# Reading a nanobody interface on a DUF1488 family protein

A phenylalanine on a helix was the only aromatic residue in this binding site, which also took in a short strand, a loop and several charged side chains. The target was a DUF1488 family protein from Paraburkholderia (possibly one domain of it), and the binder was a 120-residue nanobody.

Target sequence: MQSEIESDVAITADRQAVNFTVKVRGRPVYCSVTRQALEEWFWLPKQASDEKLLKAFFDGVNRISAVATRKSLRTGTGESRLVLEKRDFEIGI

Starting nanobody: QVQLQESGGGLVQAGGSLRLSCAASGSIRFIFSAGWYRQAPGKQRELLASIMFGGITTYADSVKDRFTISRDNAKNTVYLQINSLKPEDTAVYYCNSWIFLPSLRLREYWGQGTQVTVSS

In silico complex, binder last:
């Protein structure tokens, strides 16, 4: 399970997102991807277990990391967690 | 504190078999994925086999006919059956697991390794 994502992946307490970190230009960018994005684009069933949530995240990790990197470079996120929503996956990936 | 402990290594004759075990201890929700690696002196650590929570396995081409990874979710233990052993299989064998914790974090853990020595 190796990618641009650091080893500390977490599910939020409300189960509505997966938190992760990508390395962009040598610096950590703290991100999340919403459950809705995973349901729409990564085949996560509605009301899926924590195990299935993690599986959908990792099955899609390369695309999720690429979208996170692209959004980070476009928006210049410095202080707050970069949130990937379902619309962030509509443009060419 | 979560810890991984390998066991089952040792000295074995060429053509023999060993079953390596990797037991996770501590407070965990589940093992999400696990793998077995080996490292011989002066060589890079190589991935041999991996297994996901749902049971999907992968193998390095060099071992797929001789090695079998499995897991016992009730015991939080991952196994590697290593058959038809050759002197070139001599190495320290490491288990690795991604474990989902009660804190809702997924963390990577490594065991300290178990020596496998194959004599001719």
């Amino acid at each position: 399970m190796q990618s641009e994502i650091e080893s500390d992946v977490a599910i939020t307490a409300d189960r509505q997102a997966v938190n992760f970190t990508v390395k962009v230009r040598g610096r950590p960018v703290y991100c999340s991807v919403t459950r809705q994005a995973l349901e729409e684009w990564f085949w996560l069933p509605k009301q899926a277990s924590d195990e299935k949530l993690l599986k959908a995240f990792f099955d899609g990790v390369n695309r999720i990391s690429a979208v996170a990197t692209r959004k980070s470079l476009r928006t210049g996120t410095g202080e707050s967690r970069l949130v990937l929503e379902k619309r962030d996956f509509e443009i060419g990936i | 504190q979560v810890q991984l402990q390998e066991s089952g290594g040792g000295l074995v004759q060429a053509g023999g078999s060993l079953r390596l075990s990797c037991a996770a201890s501590g407070s965990i929700r589940f093992i999400f994925s696990a793998g077995w690696y080996r490292q011989a002196p002066g060589k890079q650590r190589e991935l041999l086999a991996s297994i996901m929570f749902g049971g999907i396995t992968t193998y390095a081409d060099s071992v797929k006919d001789r090695f079998t990874i499995s897991r016992d979710n009730a015991k939080n233990t991952v196994y590697l059956q290593i058959n038809s052993l050759k002197p070139e299989d001599t190495a320290v064998y490491y288990c690795n697991s991604w474990i989902f914790l009660p804190s809702l974090r997924l963390r990577e853990y490594w065991g300290q390794g178990t020596q496998v020595t194959v004599s001719s």

The structures and binding effects here, however plausible, were all computed rather than measured. Numbering runs sequentially along each chain, with no antibody scheme. Every edit was to the nanobody, and each mutant was compared with the parent, meaning the best design up to that point.

## 1. Arg29 to Gln and Leu104 to Tyr

Arg29 in CDR1 formed a salt bridge with target Asp50 and lay near the like-charged target Arg15. Leu104 in CDR3 rested against that same arginine and made a backbone hydrogen bond with target Ile11. With Gln and Tyr in their places, the mutant came out far behind in the prediction. It had no reliable binding pose, and the pairing left the responsible edit unclear.

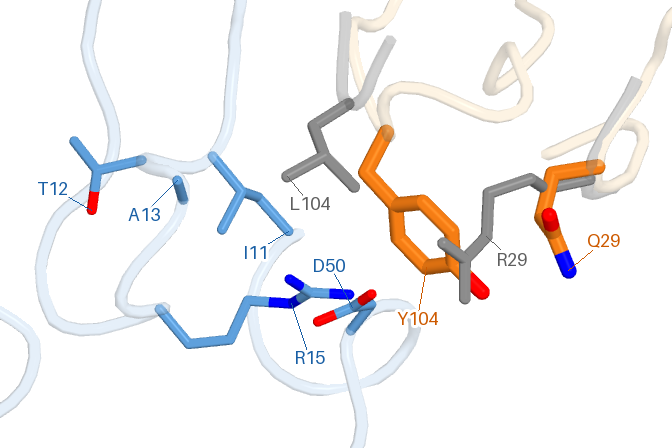
Arg29 to Gln and Leu104 to Tyr, overlaid on the parent's pose, with old side chains gray, new ones orange, and target residues including Ile11, Arg15 and Asp50 blue. In every panel, a dashed line is a polar contact in that particular model; the discussion ignores those that don't recur across predictions.

## 2. Leu106 to Phe

Leu106 in CDR3 lay against target Val9 and Phe58, its backbone hydrogen-bonded to Val9. Changing it to Phe brought a large predicted loss, with no dependable pose. A rigid ring may have fitted poorly where the target's strand met its helix.

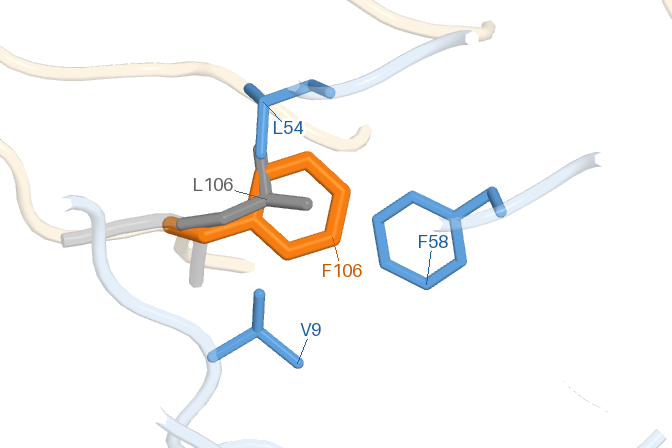
Leu106 to Phe near target Val9, Leu54 and Phe58.

## 3. Leu104 to Phe

Leu104, the partner of target Ile11 and Arg15, was changed to Phe on its own. The mutant scored far below the parent and could not be placed with confidence. Since both residues are hydrophobic, the position probably depended on shape.

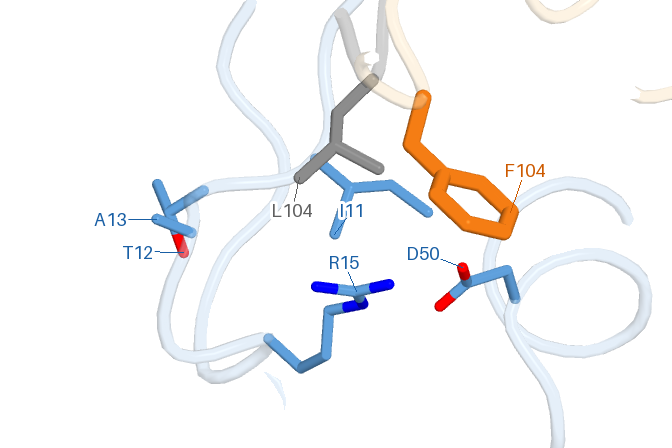
Leu104 to Phe, overlaid on the parent's pose, near target Ile11 and Arg15.

## 4. Arg29 to Gly

This edit removed the side chain that paired with target Asp50 and approached target Arg15. The modelled interaction stayed about the same, and the parent was retained. Gly29 made no lasting contact, so losing the attraction may have been offset by losing the repulsion. That also cast suspicion on Tyr104 in the first mutant.

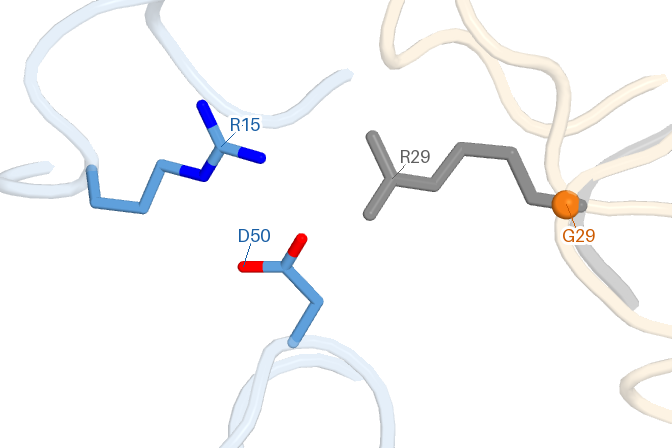
Arg29 to Gly beside target Arg15 and Asp50.

## 5. Leu104 to Asp and Arg107 to Tyr

Leu104, against target Arg15, became Asp, while CDR3's Arg107, which only grazed target Ser7 and Asp8, became Tyr. The pair was computed to be highly unfavorable, and no convincing pose emerged. An acid near an arginine looks attractive on paper, but it also sacrifices nonpolar surface. Neither edit could be blamed alone.

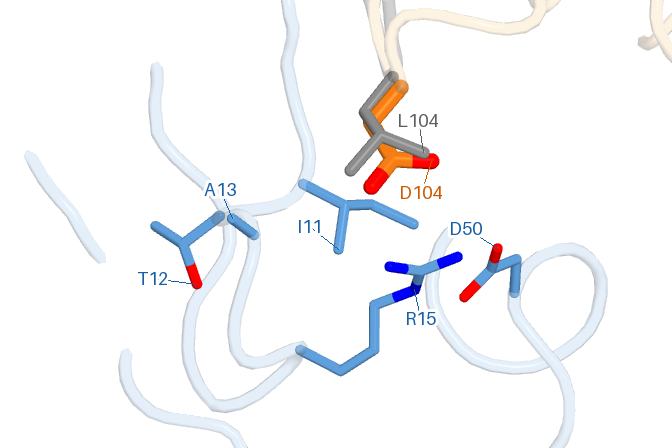
Leu104 to Asp, overlaid on the parent's pose, near target Ile11 and Arg15.

## 6. Leu106 to Tyr

Tyr replaced the leucine that touched target Val9 and Phe58. The modelled interaction got much weaker. Tyr106 still reached both residues and kept the backbone bond to Val9, so the contacts did not explain the loss. Together with the Phe mutant, it suggested that rings suited this spot poorly.

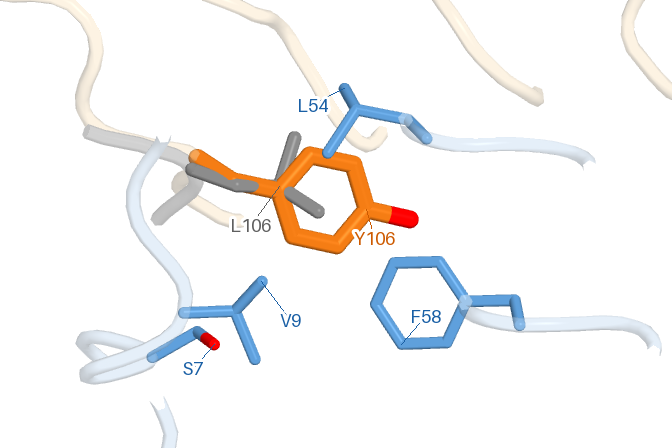
Leu106 to Tyr among target Ser7, Val9, Leu54 and Phe58.

## 7. Phe32 to Met and Leu106 to Gly

Phe32 in CDR1 covered target Leu54, Lys55 and Phe58, and Leu106 met Phe58 and Val9. Changing them to Met and Gly produced a large predicted loss.

Met32 kept the same partners, but Gly106 held only its backbone bond, and the pose shifted. The binder's Trp98 moved from target Ser7 onto Val9 and Phe58, and its Phe100 left target Ile11. Its Arg29 drew away from target Arg15 and gained a salt bridge with target Glu51. The nanobody may have rearranged to fill the leucine's space, although the two edits were not separated.

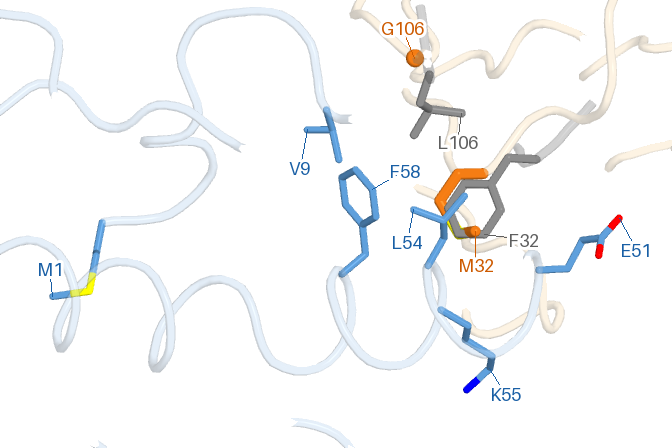
Phe32 to Met and Leu106 to Gly near target Val9, Leu54, Lys55 and Phe58.

## 8. Phe32 to Tyr

This edit added a hydroxyl to the ring lying on target Leu54, Lys55 and Phe58. The mutant came out behind in the prediction. Tyr32 kept Leu54 and Phe58 but lost Lys55, perhaps because accommodating the polar group nudged the ring.

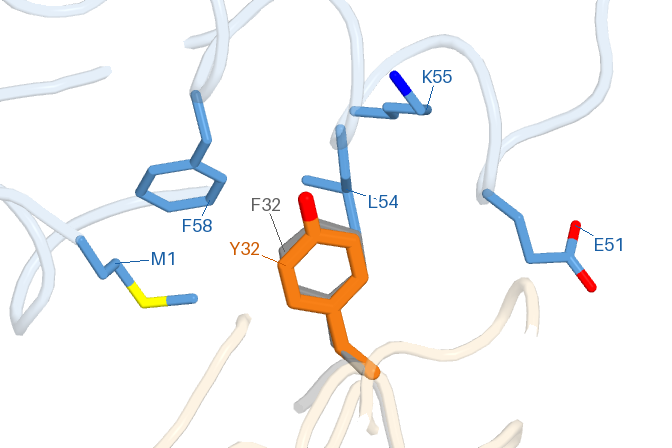
Phe32 to Tyr against target Leu54, Lys55 and Phe58.

## 9. Phe100 to Ala

Phe100 in CDR3 spanned target Ile11, Asp50 and Leu54, linking strand and helix. Trimming it to Ala was computed to be very unfavorable. No trustworthy pose remained, probably because a methyl group could not fill the ring's space.

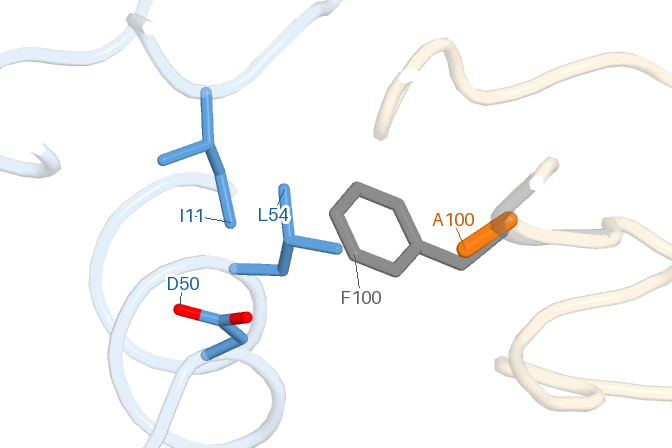
Phe100 to Ala near target Ile11, Asp50 and Leu54.

## 10. Phe100 to Trp and Arg107 to Val

Phe100, on target Ile11, Asp50 and Leu54, became Trp, and Arg107, at the fringe of target Ser7 and Asp8, became Val. This mutant scored well below the parent and lacked a reliable pose. The indole may have been too large, though Val107 could also have disturbed the loop.

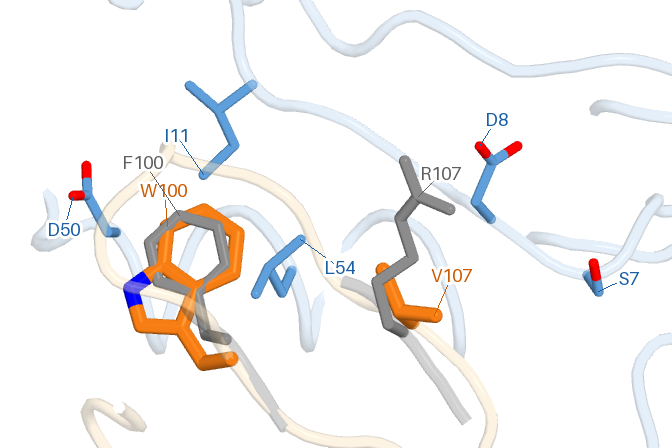
Phe100 to Trp and Arg107 to Val near target Ser7, Asp8, Ile11, Asp50 and Leu54.

## 11. Leu106 to Lys

Lys took the place of the leucine beside target Val9 and Phe58. The predicted loss was large, and the binding pose became uncertain. Putting a charge between nonpolar neighbors probably cost hydration without offering a partner in return.

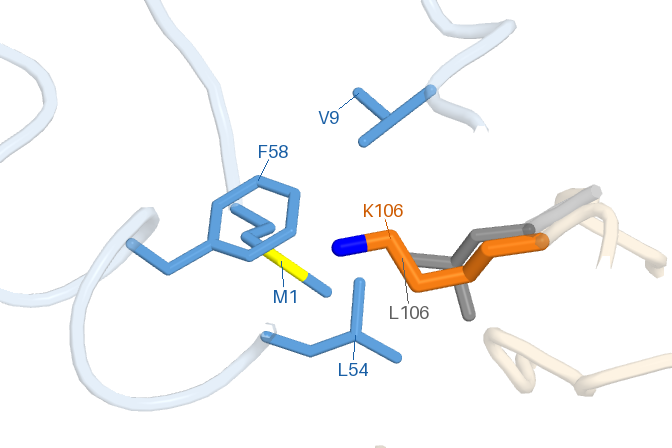
Leu106 to Lys, overlaid on the parent's pose, near target Val9, Leu54 and Phe58.

## 12. Leu104 to Met

Leu104, touching target Arg15 and backbone-bonded to Ile11, was exchanged for the similarly sized Met. The modelled interaction became far weaker. Met104 kept both contacts and added packing with Ile11, but the binder's Leu106 no longer packed against target Val9. A subtle loop displacement was possible, though the contacts hardly accounted for so large a drop.

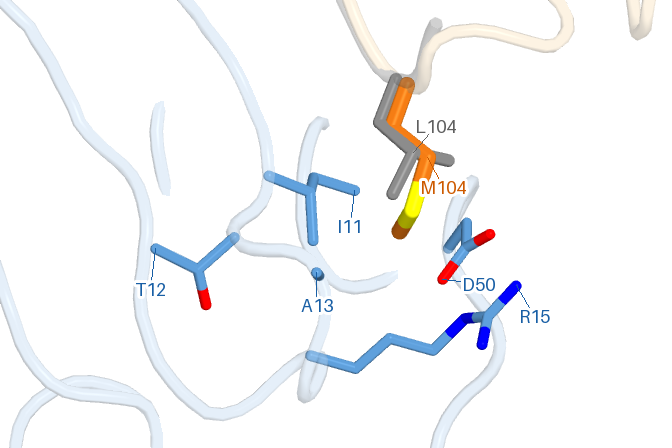
Leu104 to Met beside target Ile11, Thr12, Ala13 and Arg15.

## 13. Leu106 to Ile

The leucine on target Val9 and Phe58 was replaced by its isomer, Ile. The edit was computed to be unfavorable, though less so than the earlier ones here. Ile106 kept the old contacts and reached target Leu54, while CDR1's Phe30 lost touch with Leu54. Branching closer to the backbone may have disturbed the surrounding packing.

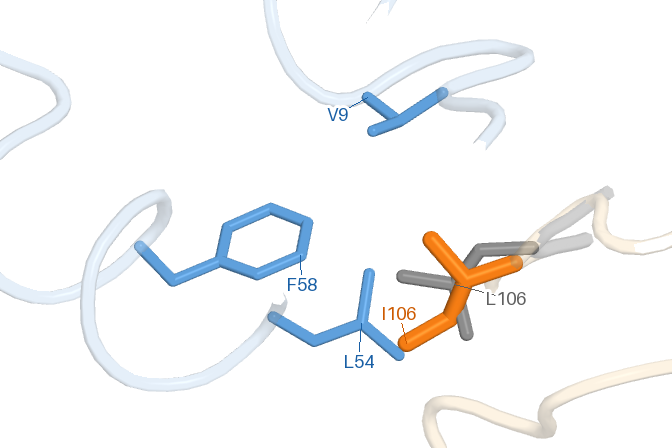
Leu106 to Ile against target Val9, Leu54 and Phe58.

## 14. Glu108 to Asn

Glu108 in CDR3 had no persistent contact with the target. With Asn there, the mutant came out ahead in the prediction and became the parent. Asn108 made no lasting contact either, so direct interactions did not explain the gain. Removing a negative charge might have helped near the target's acidic N-terminal stretch, or altered the loop's preferred shape.

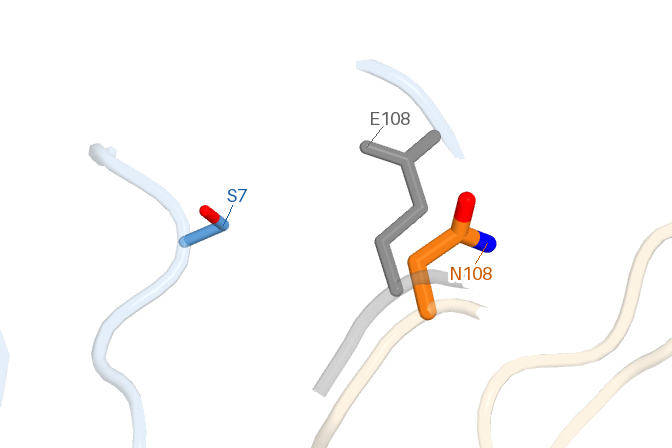
Glu108 to Asn, shown with target Ser7.

## 15. Leu104 to Arg

In the new parent, Leu104 lay against both target Ile11 and Arg15 and kept its backbone bond. Changing it to Arg gave a predicted loss, milder than the earlier ones here. Arg104 retained that bond, added another to the Ile11 backbone, and touched target Ile11, Thr12 and Ala13, but not Arg15. Like charges may have steered it away, with the new contacts only partly compensating.

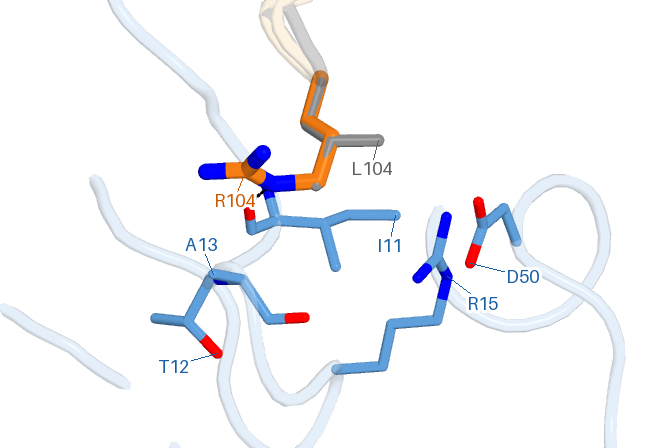
Leu104 to Arg near target Ile11, Thr12, Ala13 and Arg15.

## 16. Gly54 to Asp and Trp98 to Phe

The binder's Gly54 in CDR2, which had no stable target contact, became Asp. Trp98 in CDR3, which rested on target Ser7, became Phe. The modelled interaction got stronger, and both edits were carried forward.

Phe98 touched target Glu6 instead, Asp54 made no regular contact, and the binder's Leu104 lost its packing with target Ile11. The smaller ring may have fitted better, or Asp54 may have acted indirectly, but neither was tested alone.

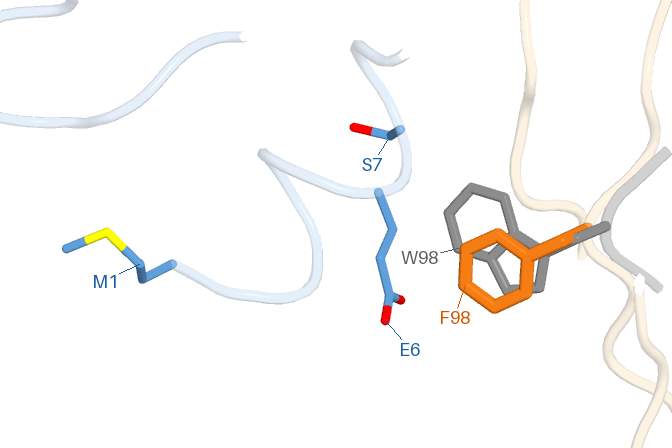
Trp98 to Phe near target Met1, Glu6 and Ser7.

## 17. Leu104 to Ile and Arg105 to Tyr

Leu104, on target Arg15 and backbone-bonded to Ile11, became Ile. Its neighbor Arg105, which just brushed target Val9 and Ala10, became Tyr. The mutant fell far behind the parent in the prediction, with no credible pose. Either edit could have upset the CDR3 segment running along the target's strand.

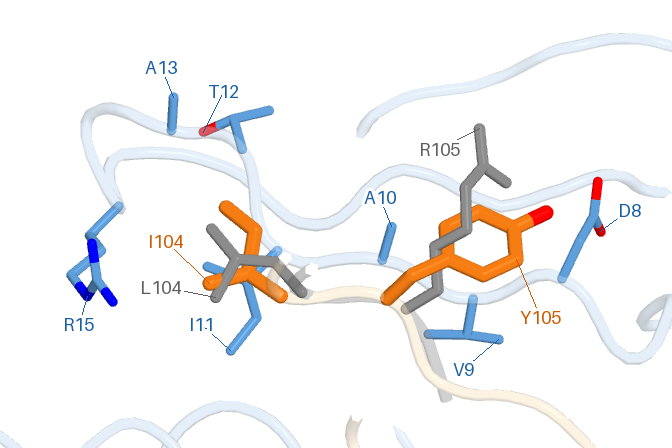
Leu104 to Ile and Arg105 to Tyr near target Val9, Ala10, Ile11 and Arg15.

## 18. Ile56 to Ser and Leu104 to Ile

Ile56 in CDR2, which made no consistent target contact, became Ser, and Leu104, beside target Ile11 and Arg15, again became Ile. The predicted loss was large, and the pose was unresolved. Ile104, shared with the previous mutant, was the likelier cause, although it was never tried alone.

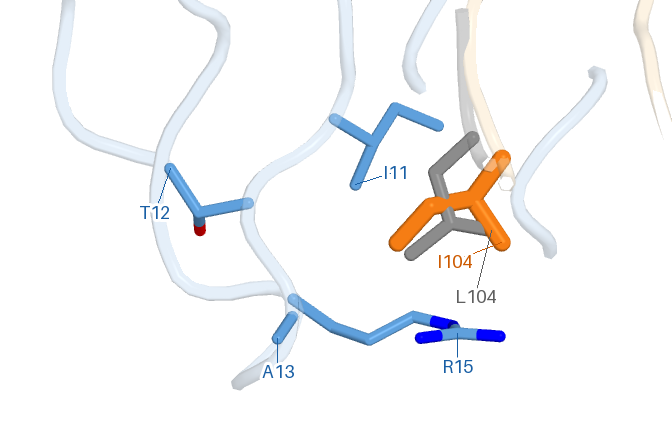
Leu104 to Ile near target Ile11, Thr12, Ala13 and Arg15.

## What the predictions favored

The best design was mutant 16, carrying Gly54 to Asp, Trp98 to Phe and Glu108 to Asn. It scored above the starting nanobody, and its interface was predicted with confidence.

Final nanobody: QVQLQESGGGLVQAGGSLRLSCAASGSIRFIFSAGWYRQAPGKQRELLASIMFDGITTYADSVKDRFTISRDNAKNTVYLQINSLKPEDTAVYYCNSFIFLPSLRLRNYWGQGTQVTVSS

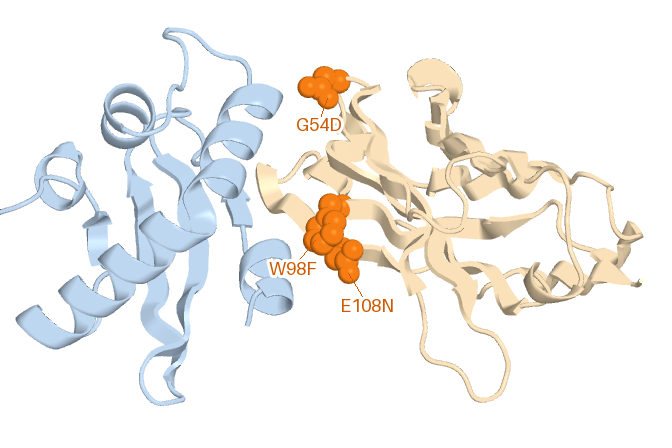
The final complex, with the target pale blue, the binder pale orange, and side chains that differ from the start as orange spheres.

The predictions favored a CDR3 whose backbone paired with target Val9 and Ile11, with leucine at both bonding positions. The binder's Leu106 fitted against target Val9 and Phe58, and its Leu104 against target Arg15. Every mutant that replaced either leucine scored below its parent.

They also favored phenylalanine at binder position 100, bridging target Ile11 and the helix, and at 32, over target Leu54, Lys55 and Phe58. The binder's Phe30 and Phe53 added contacts around target Glu51, but were never varied.

The room for change lay at the edges. The salt bridge from binder Arg29 appeared dispensable, and the predicted gains came from Asn108 and from Asp54 with Phe98. The edits to avoid, by these predictions, were rings, charges or even close analogues in place of the two leucines, shrinking Phe100, and adding a hydroxyl to Phe32.